Target, C-type lectin-like 29 from Homarus americanus: MNTLYDTCCQATRTGIKISPPDCEPPFQLIHGSCLFVNNVDTGSWEEMRDICILFGGDLAKIDSADLLDDLIRFIEDNNLNNVHYWIGATDTDHENYWKWTDLTPVTLGARFWAVICPGHNLKPHRDNAAVNCALMDAGYYYMFSDYYCDGHSASLPVGMICQM

Starting minibinder, 80 residues: MSEEFRRELREAIVYLEGRIRRTRRAAEESSGDRRELAEWQAEPLEELLELTKRVLSEGIDVDPEPFEPLFRVARRNLRR

Modelled complex:
């Protein structure tokens, strides 16, 4: 993918490097993935995706429980727990069929998705064509939840997590 | 360079300057590892601002397509 940052940079170092190439700003290495946790910009799923694309990535694909655990710890350890975070999952094309932005299926179940009390209902909502975007929900320990893609009715502003 | 492209570069500069100001405030209000994280996240915005200003001021003939993500973000922000 061509980005503005591709046009200006060649890493030029000779001799011994201190470490292998890590993630470039604004991304941080979290469980082997380069992720950007952004609580400064907030808005709709599409607006947040546009910002990820500006930095050369896309909304994050969080498809491993270990990655989710490390990401939650990162959010809490860095006091970034003041917003919800959009991630790269939707069911816009086929209701109840959630896909990541790379078109691979999203794992359902309580390993990733919030359980809502009362009633012990597991997210995402079934058969709700208006609620088509996934976020990490600050009110449910940053487990996944589904919301309106424009973010209306959210209890907090919604930032995003980008992935290279 | 077209006049439309110049206008979009100017709008992008306005957006970037405001965004950098918010990010720098977050860094200044933080200490230790959290200040370092905020400064890390601000760095690419500053580089992008410098690039954008140079393209506008020097009239550099560049491919406009890579700028479209920046212009889209800037247009949305300025309408708000």
């Amino acid at each position: 993918m061509n980005t503005l940052y591709d046009t200006c940079c060649q890493a030029t170092r000779t001799g011994i490097k201190i470490s292998p190439p890590d993630c470039e700003p604004p991304f941080q290495l979290i469980h082997g993935s380069c992720l950007f946790v952004n609580n400064v910009d907030t808005g709709s799923w599409e607006e947040m995706r546009d910002i990820c694309i500006l930095f050369g990535g896309d909304l994050a694909k969080i498809d491993s429980a270990d990655l989710l655990d490390d990401l939650i710890r990162f959010i809490e350890d860095n006091n970034l727990n003041n917003v919800h975070y959009w991630i790269g999952a939707t069911d816009t094309d086929h209701e109840n069929y959630w896909k990541w932005t790379d078109l691979t299926p999203v794992t359902l179940g309580a390993r990733f998705w919030a359980v809502i009390c009362p009633g012990h209902n597991l997210k995402p909502h079934r058969d709700n064509a208006a609620v088509n975007c996934a976020l990490m929900d600050a009110g449910y320990y940053y487990m996944f939840s589904d919301y309106y893609c424009d973010g209306h009715s959210a209890s907090l502003p919604v930032g995003m997590i980008c992935q290279m | 360079m077209s006049e439309e492209f110049r206008r979009e570069l100017r709008e992008a500069i306005v957006y970037l300057e405001g965004r950098i100001r918010r990010t720098r405030r977050a860094a200044e209000e933080s200490s230790g590892d959290r200040r370092e994280l905020a400064e890390w996240q601000a760095e690419p915005l500053e580089e992008l601002l410098e690039l954008t200003k140079r393209v506008l001021s020097e009239g550099i003939d560049v491919d406009p397509e890579p700028f479209e993500p920046l212009f889209r973000v800037a247009r949305r922000n300025l309408r708000r």

Binder helix 2 lies across a largely nonpolar target surface that includes P25, P26, F36 and F55. Helix 1 meets target D41, while helix 3 runs from target L4 and L54 to the acidic E47 and D50. All structures and outcomes here are computed, not measured. Each design mutates the incumbent, the best binder so far.

## Design 1

Binder A26 has no steady contact, while Q41 rests against target P26 and F36 and hydrogen-bonds to the V37 backbone. What is the verdict on A26->L/Q41->H?

Result: Detrimental, by prediction. L26 grazes target V40. H41 keeps the packing but loses the hydrogen bond, a plausible cause, though neither mutation is isolated here.

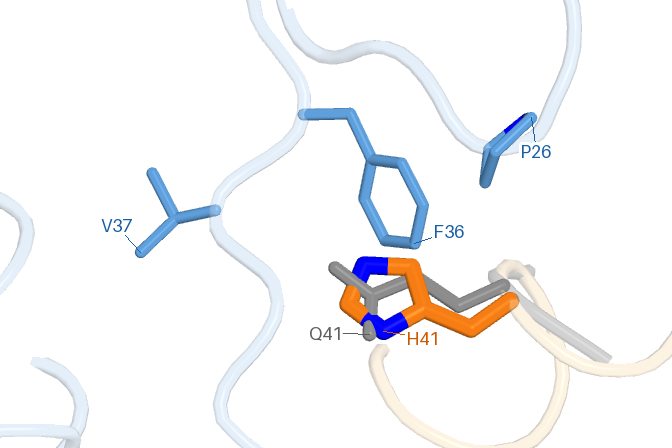
Q41->H beside target P26, F36 and V37, with the old side chain gray, the new one orange and target residues blue. Each close-up shows one of several predicted models, with close polar atoms joined by dashes; the text follows the consensus of the predictions, so the two can differ.

## Design 2

Binder L37 touches target Q28, F74 and N78. P44 nestles among target Y5, P25, P26 and F55, its backbone hydrogen-bonded to Y5. Does L37->R/P44->L bind more tightly or more loosely than the incumbent?

Result: Far more loosely, in the prediction. No reliable pose emerges, so contacts cannot apportion the blame.

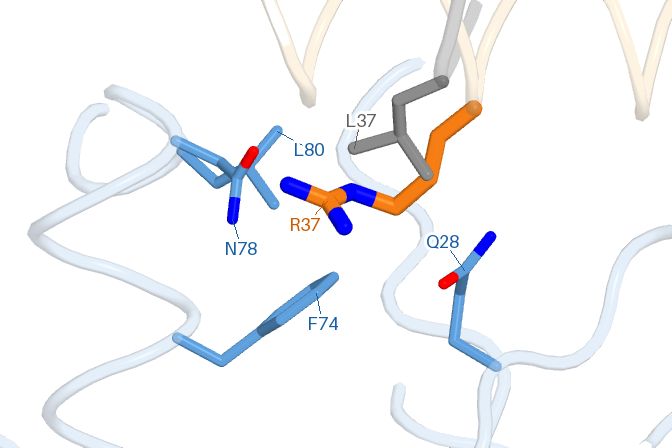
L37->R, overlaid on the earlier pose, near target Q28, F74 and N78.

## Design 3

Binder W40 covers target E24, P25, P26 and Q28 and hydrogen-bonds to the F27 backbone. L48 touches target L4, Y5 and L54. Does W40->L/L48->F reduce affinity?

Result: Yes, predicted affinity falls. L40 retains only target P25, while F48 meets target L4, C8 and L54. Losing tryptophan's broad ring and hydrogen-bond donor may contribute.

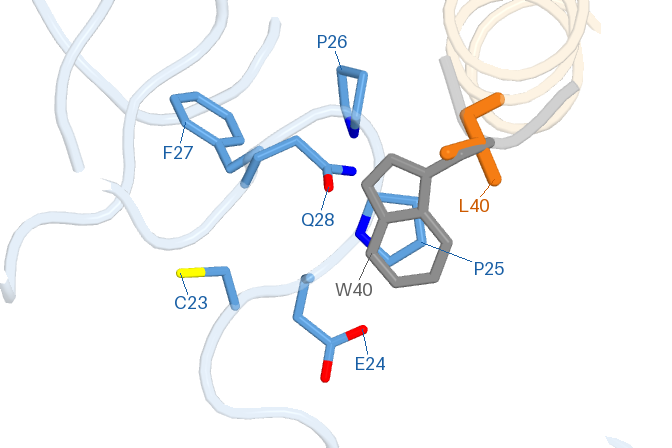
W40->L along target C23 to Q28.

## Design 4

Binder Q41, in helix 2, bonds to the backbone of target V37. How does Q41->Y alter recognition?

Result: Modelled recognition worsens greatly. Y41 keeps target P26 and F36, adds F55 and hydrogen-bonds to D41, but loses the V37 bond. Extra contacts apparently cannot replace glutamine's fit.

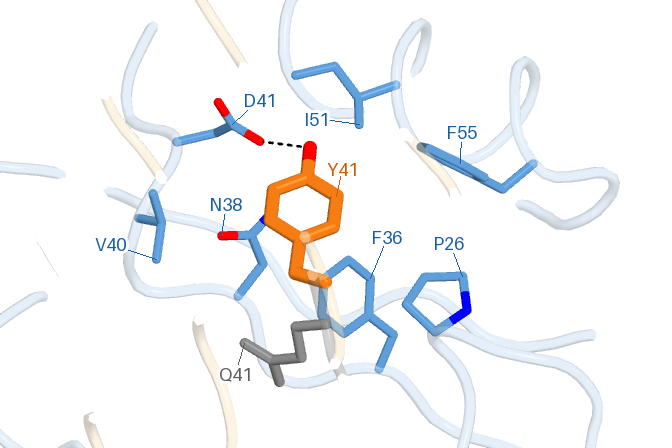
Q41->Y among target P26, F36, D41 and F55.

## Design 5

Binder W40 spans the target's E24 to Q28 stretch, and E43 leans on target P25. True or false: with W40->L/E43->Q, the binder falls behind the incumbent.

Result: True, it is predicted to bind less well. L40 keeps only target P25, which Q43 just brushes. Both designs containing L40 lose ground, suggesting the tryptophan matters, though neither tests it alone.

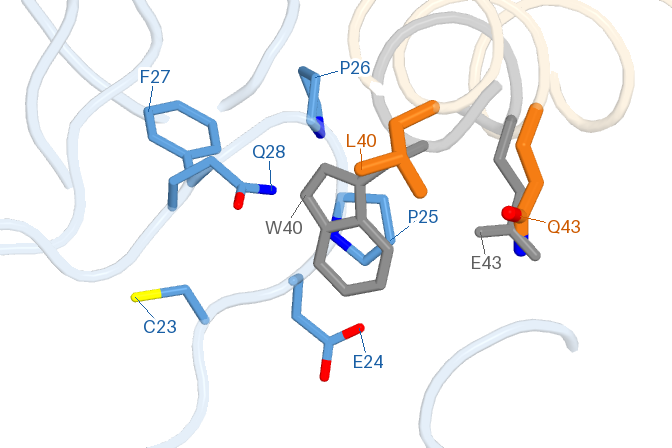
W40->L/E43->Q along target C23 to Q28.

## Design 6

Binder Q41 contacts target P26, F36 and V37. Does Q41->H alone help or hurt?

Result: It hurts predicted binding. Packing survives, but the bond to target V37 disappears. Histidine's rigid ring probably cannot place a donor where glutamine's amide does.

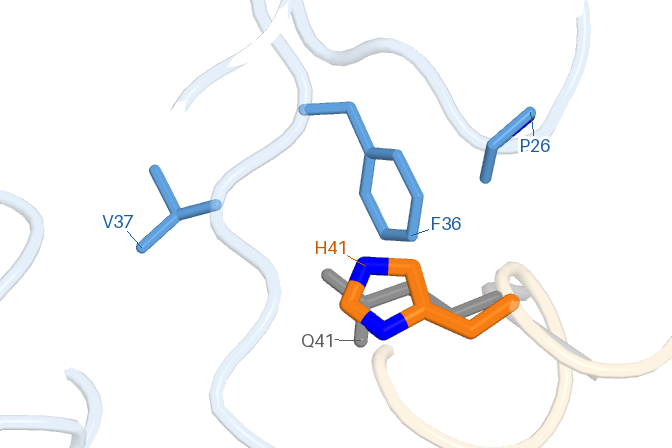
Q41->H beside target P26, F36 and V37.

## Design 7

Binder P44, in helix 2, sits among the rings of target Y5, P25, P26 and F55. What is the verdict on P44->S?

Result: Highly detrimental, by prediction, with no dependable pose. Small, polar serine probably suits this nonpolar hollow poorly.

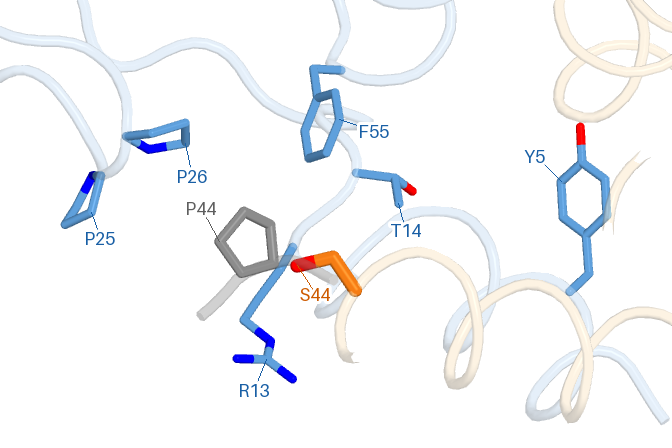
P44->S near target Y5, P25, P26 and F55.

## Design 8

Binder W40 and P44 both press against target P25 and P26. Does W40->E/P44->K bind more tightly or more loosely?

Result: Much looser binding is expected, and the binder's placement is uncertain. Burying charges against these prolines would likely cost hydration with little in return.

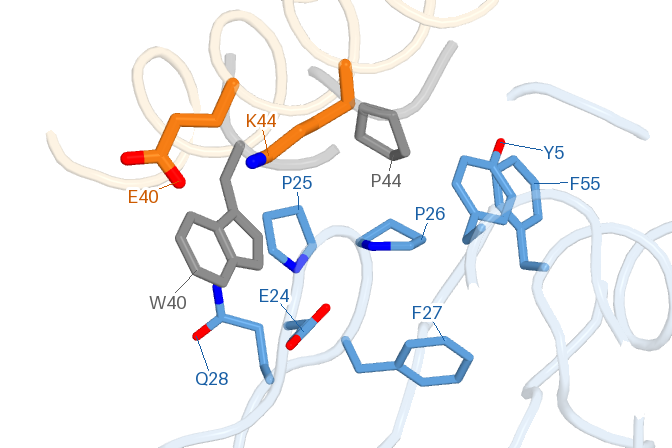
W40->E/P44->K, overlaid on the earlier pose, near target Y5, P25, P26 and F55.

## Design 9

Binder V73, in helix 3, rests on target D50 and I51. Does V73->A reduce affinity?

Result: Yes, computed affinity drops. A73 loses target I51 and scarcely reaches D50, so a lone methyl group seems too small for the space.

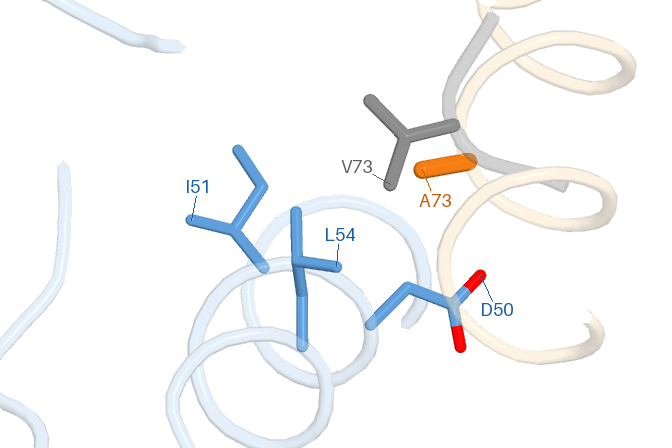
V73->A beside target D50, I51 and L54.

## Design 10

Binder L48, in helix 2, touches target L4, Y5 and L54. How does L48->V alter recognition?

Result: Predicted recognition worsens. V48 makes no lasting target contact, probably because valine is a carbon shorter.

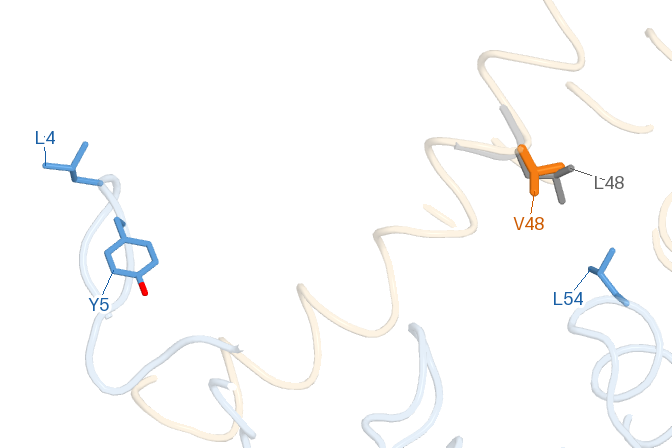
L48->V near target L4, Y5 and L54.

## Design 11

Binder L48 faces the same nonpolar patch of target L4, Y5 and L54. True or false: with L48->M, the binder no longer matches the incumbent's affinity.

Result: False, it is predicted to bind better, and becomes the incumbent. M48 lies against target L54 and F55. Its flexible, unbranched chain may settle where branched or aromatic ones cannot. Binder R80 gains a salt bridge to target E47, but that also appears in losing designs.

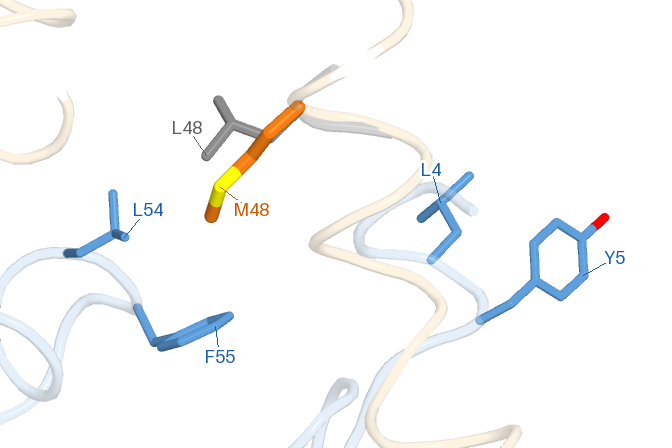
L48->M near target L4, Y5, L54 and F55.

## Design 12

In the new incumbent, binder P44 still contacts target P25, P26 and F55. Does P44->S help or hurt here?

Result: It badly hurts predicted binding, again leaving no trustworthy pose. M48 apparently cannot compensate for the missing proline.

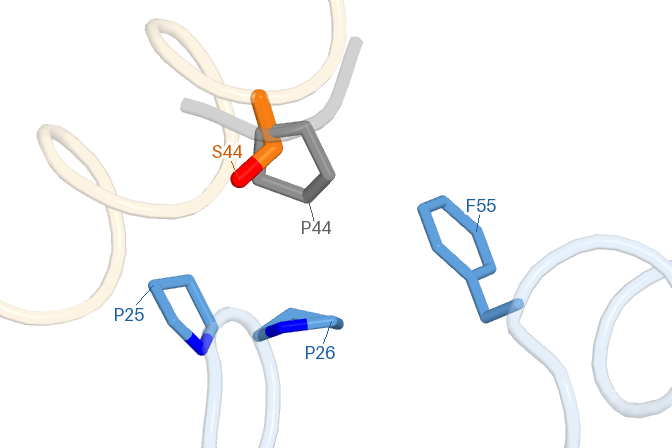
P44->S, overlaid on the earlier pose, near target P25, P26 and F55.

## Design 13

Binder V73 now touches target D50, I51 and L54. What is the verdict on V73->E?

Result: Strongly detrimental, as computed. E73 gives up that packing and brings a negative charge close to target D50, probably adding repulsion.

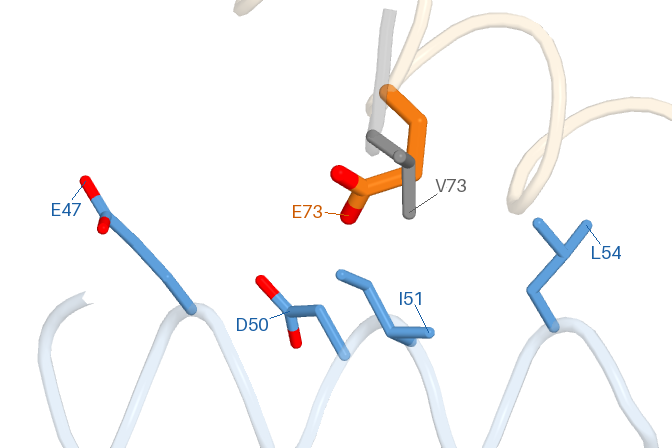
V73->E near target E47, D50, I51 and L54.

## Design 14

Binder Y15, in helix 1, skims target D41 and I51, while L37 meets target Q28, F74 and N78. Does Y15->A/L37->M bind more tightly or more loosely?

Result: Far more loosely, by prediction. M37 keeps the same partners, A15 has none, and binder R19 shifts its packing from target V40 and D41 to I51. Tyrosine may help seat helix 1, but the contacts do not clearly explain so large a loss.

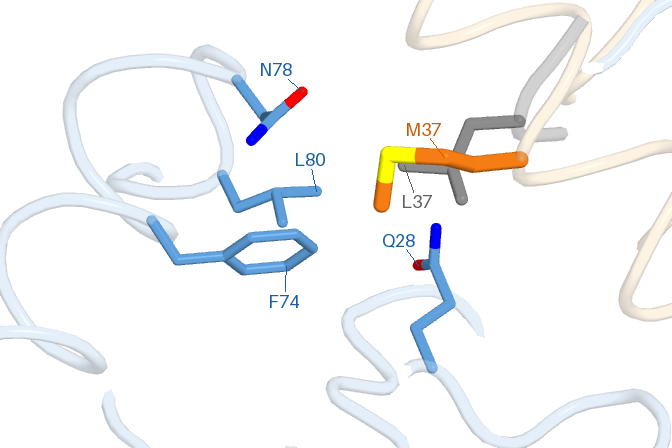
L37->M beside target Q28, F74, N78 and L80.

## Design 15

Binder Q41 still touches target P26 and F36 and bonds to V37. Does Q41->K reduce affinity?

Result: Yes, predicted affinity falls steeply, with no convincing pose. Lysine lacks the amide and likely brings an unwelcome charge to a partly nonpolar spot.

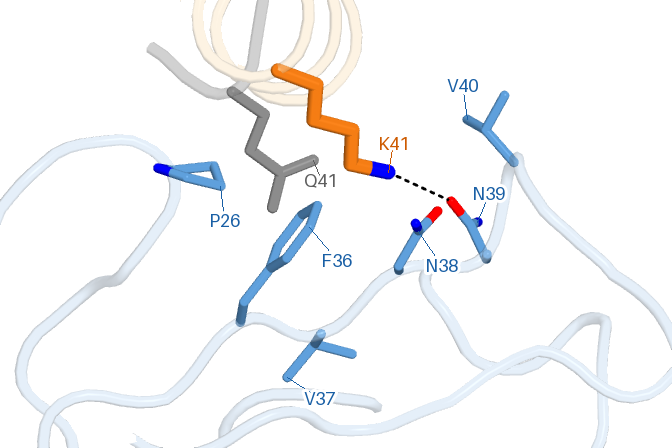
Q41->K near target P26, F36 and V37.

## Design 16

Binder R19 lies against target V40 and forms a salt bridge with D41. Binder D33, in helix 2, has no stable contact. How does R19->V/D33->S alter recognition?

Result: Predicted recognition improves, and both mutations are kept. V19 only grazes target V40 and D41, but S33 hydrogen-bonds to target N78, and binder Y15 now bonds to target D41. These bonds may outweigh the lost salt bridge, though neither mutation can be credited alone.

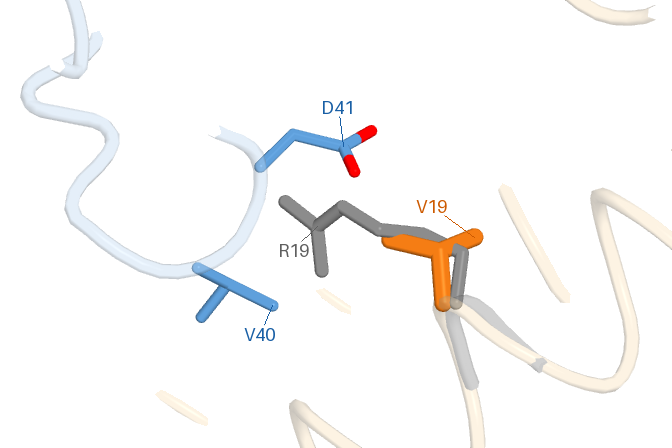
R19->V near target V40 and D41, with the old binder overlaid on the new pose.

## What the target favors

The best design carries R19->V/D33->S/L48->M and is predicted to bind far better than the start, with a confidently modelled interface.

Final binder: MSEEFRRELREAIVYLEGVIRRTRRAAEESSGSRRELAEWQAEPLEEMLELTKRVLSEGIDVDPEPFEPLFRVARRNLRR

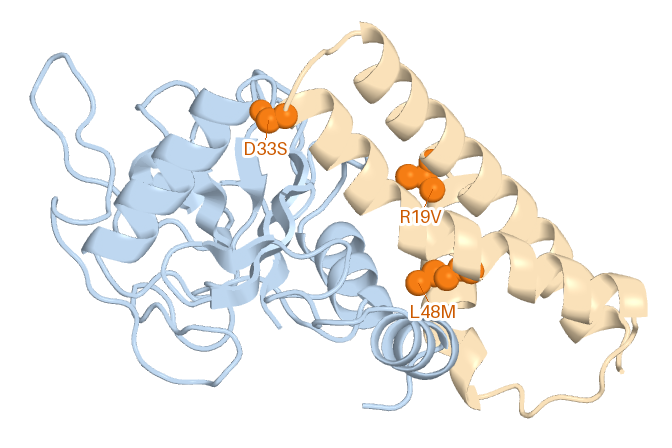
The final complex, with the target pale blue, the binder pale orange and the mutated side chains as orange spheres.

The predictions favor an interface centred on binder helix 2. They prefer proline at 44 among target Y5, P25, P26 and F55, glutamine at 41 to bond with the target V37 backbone, and flexible methionine at 48 against target L54 and F55. Tryptophan at 40 and leucine at 37 also appear worth keeping, although that evidence comes from paired mutations.

Around this core, they favor valine at binder 73 and, as a pair, valine at 19 and serine at 33. In the final model, binder Y15 and R22 engage target D41, while binder R76 and R80 pair with target D50 and E47.

The predictions disfavor replacing binder P44, trading the amide at 41 for a ring or a charge, shortening the side chains at 48 or 73, and placing an acid at 73 beside target D50.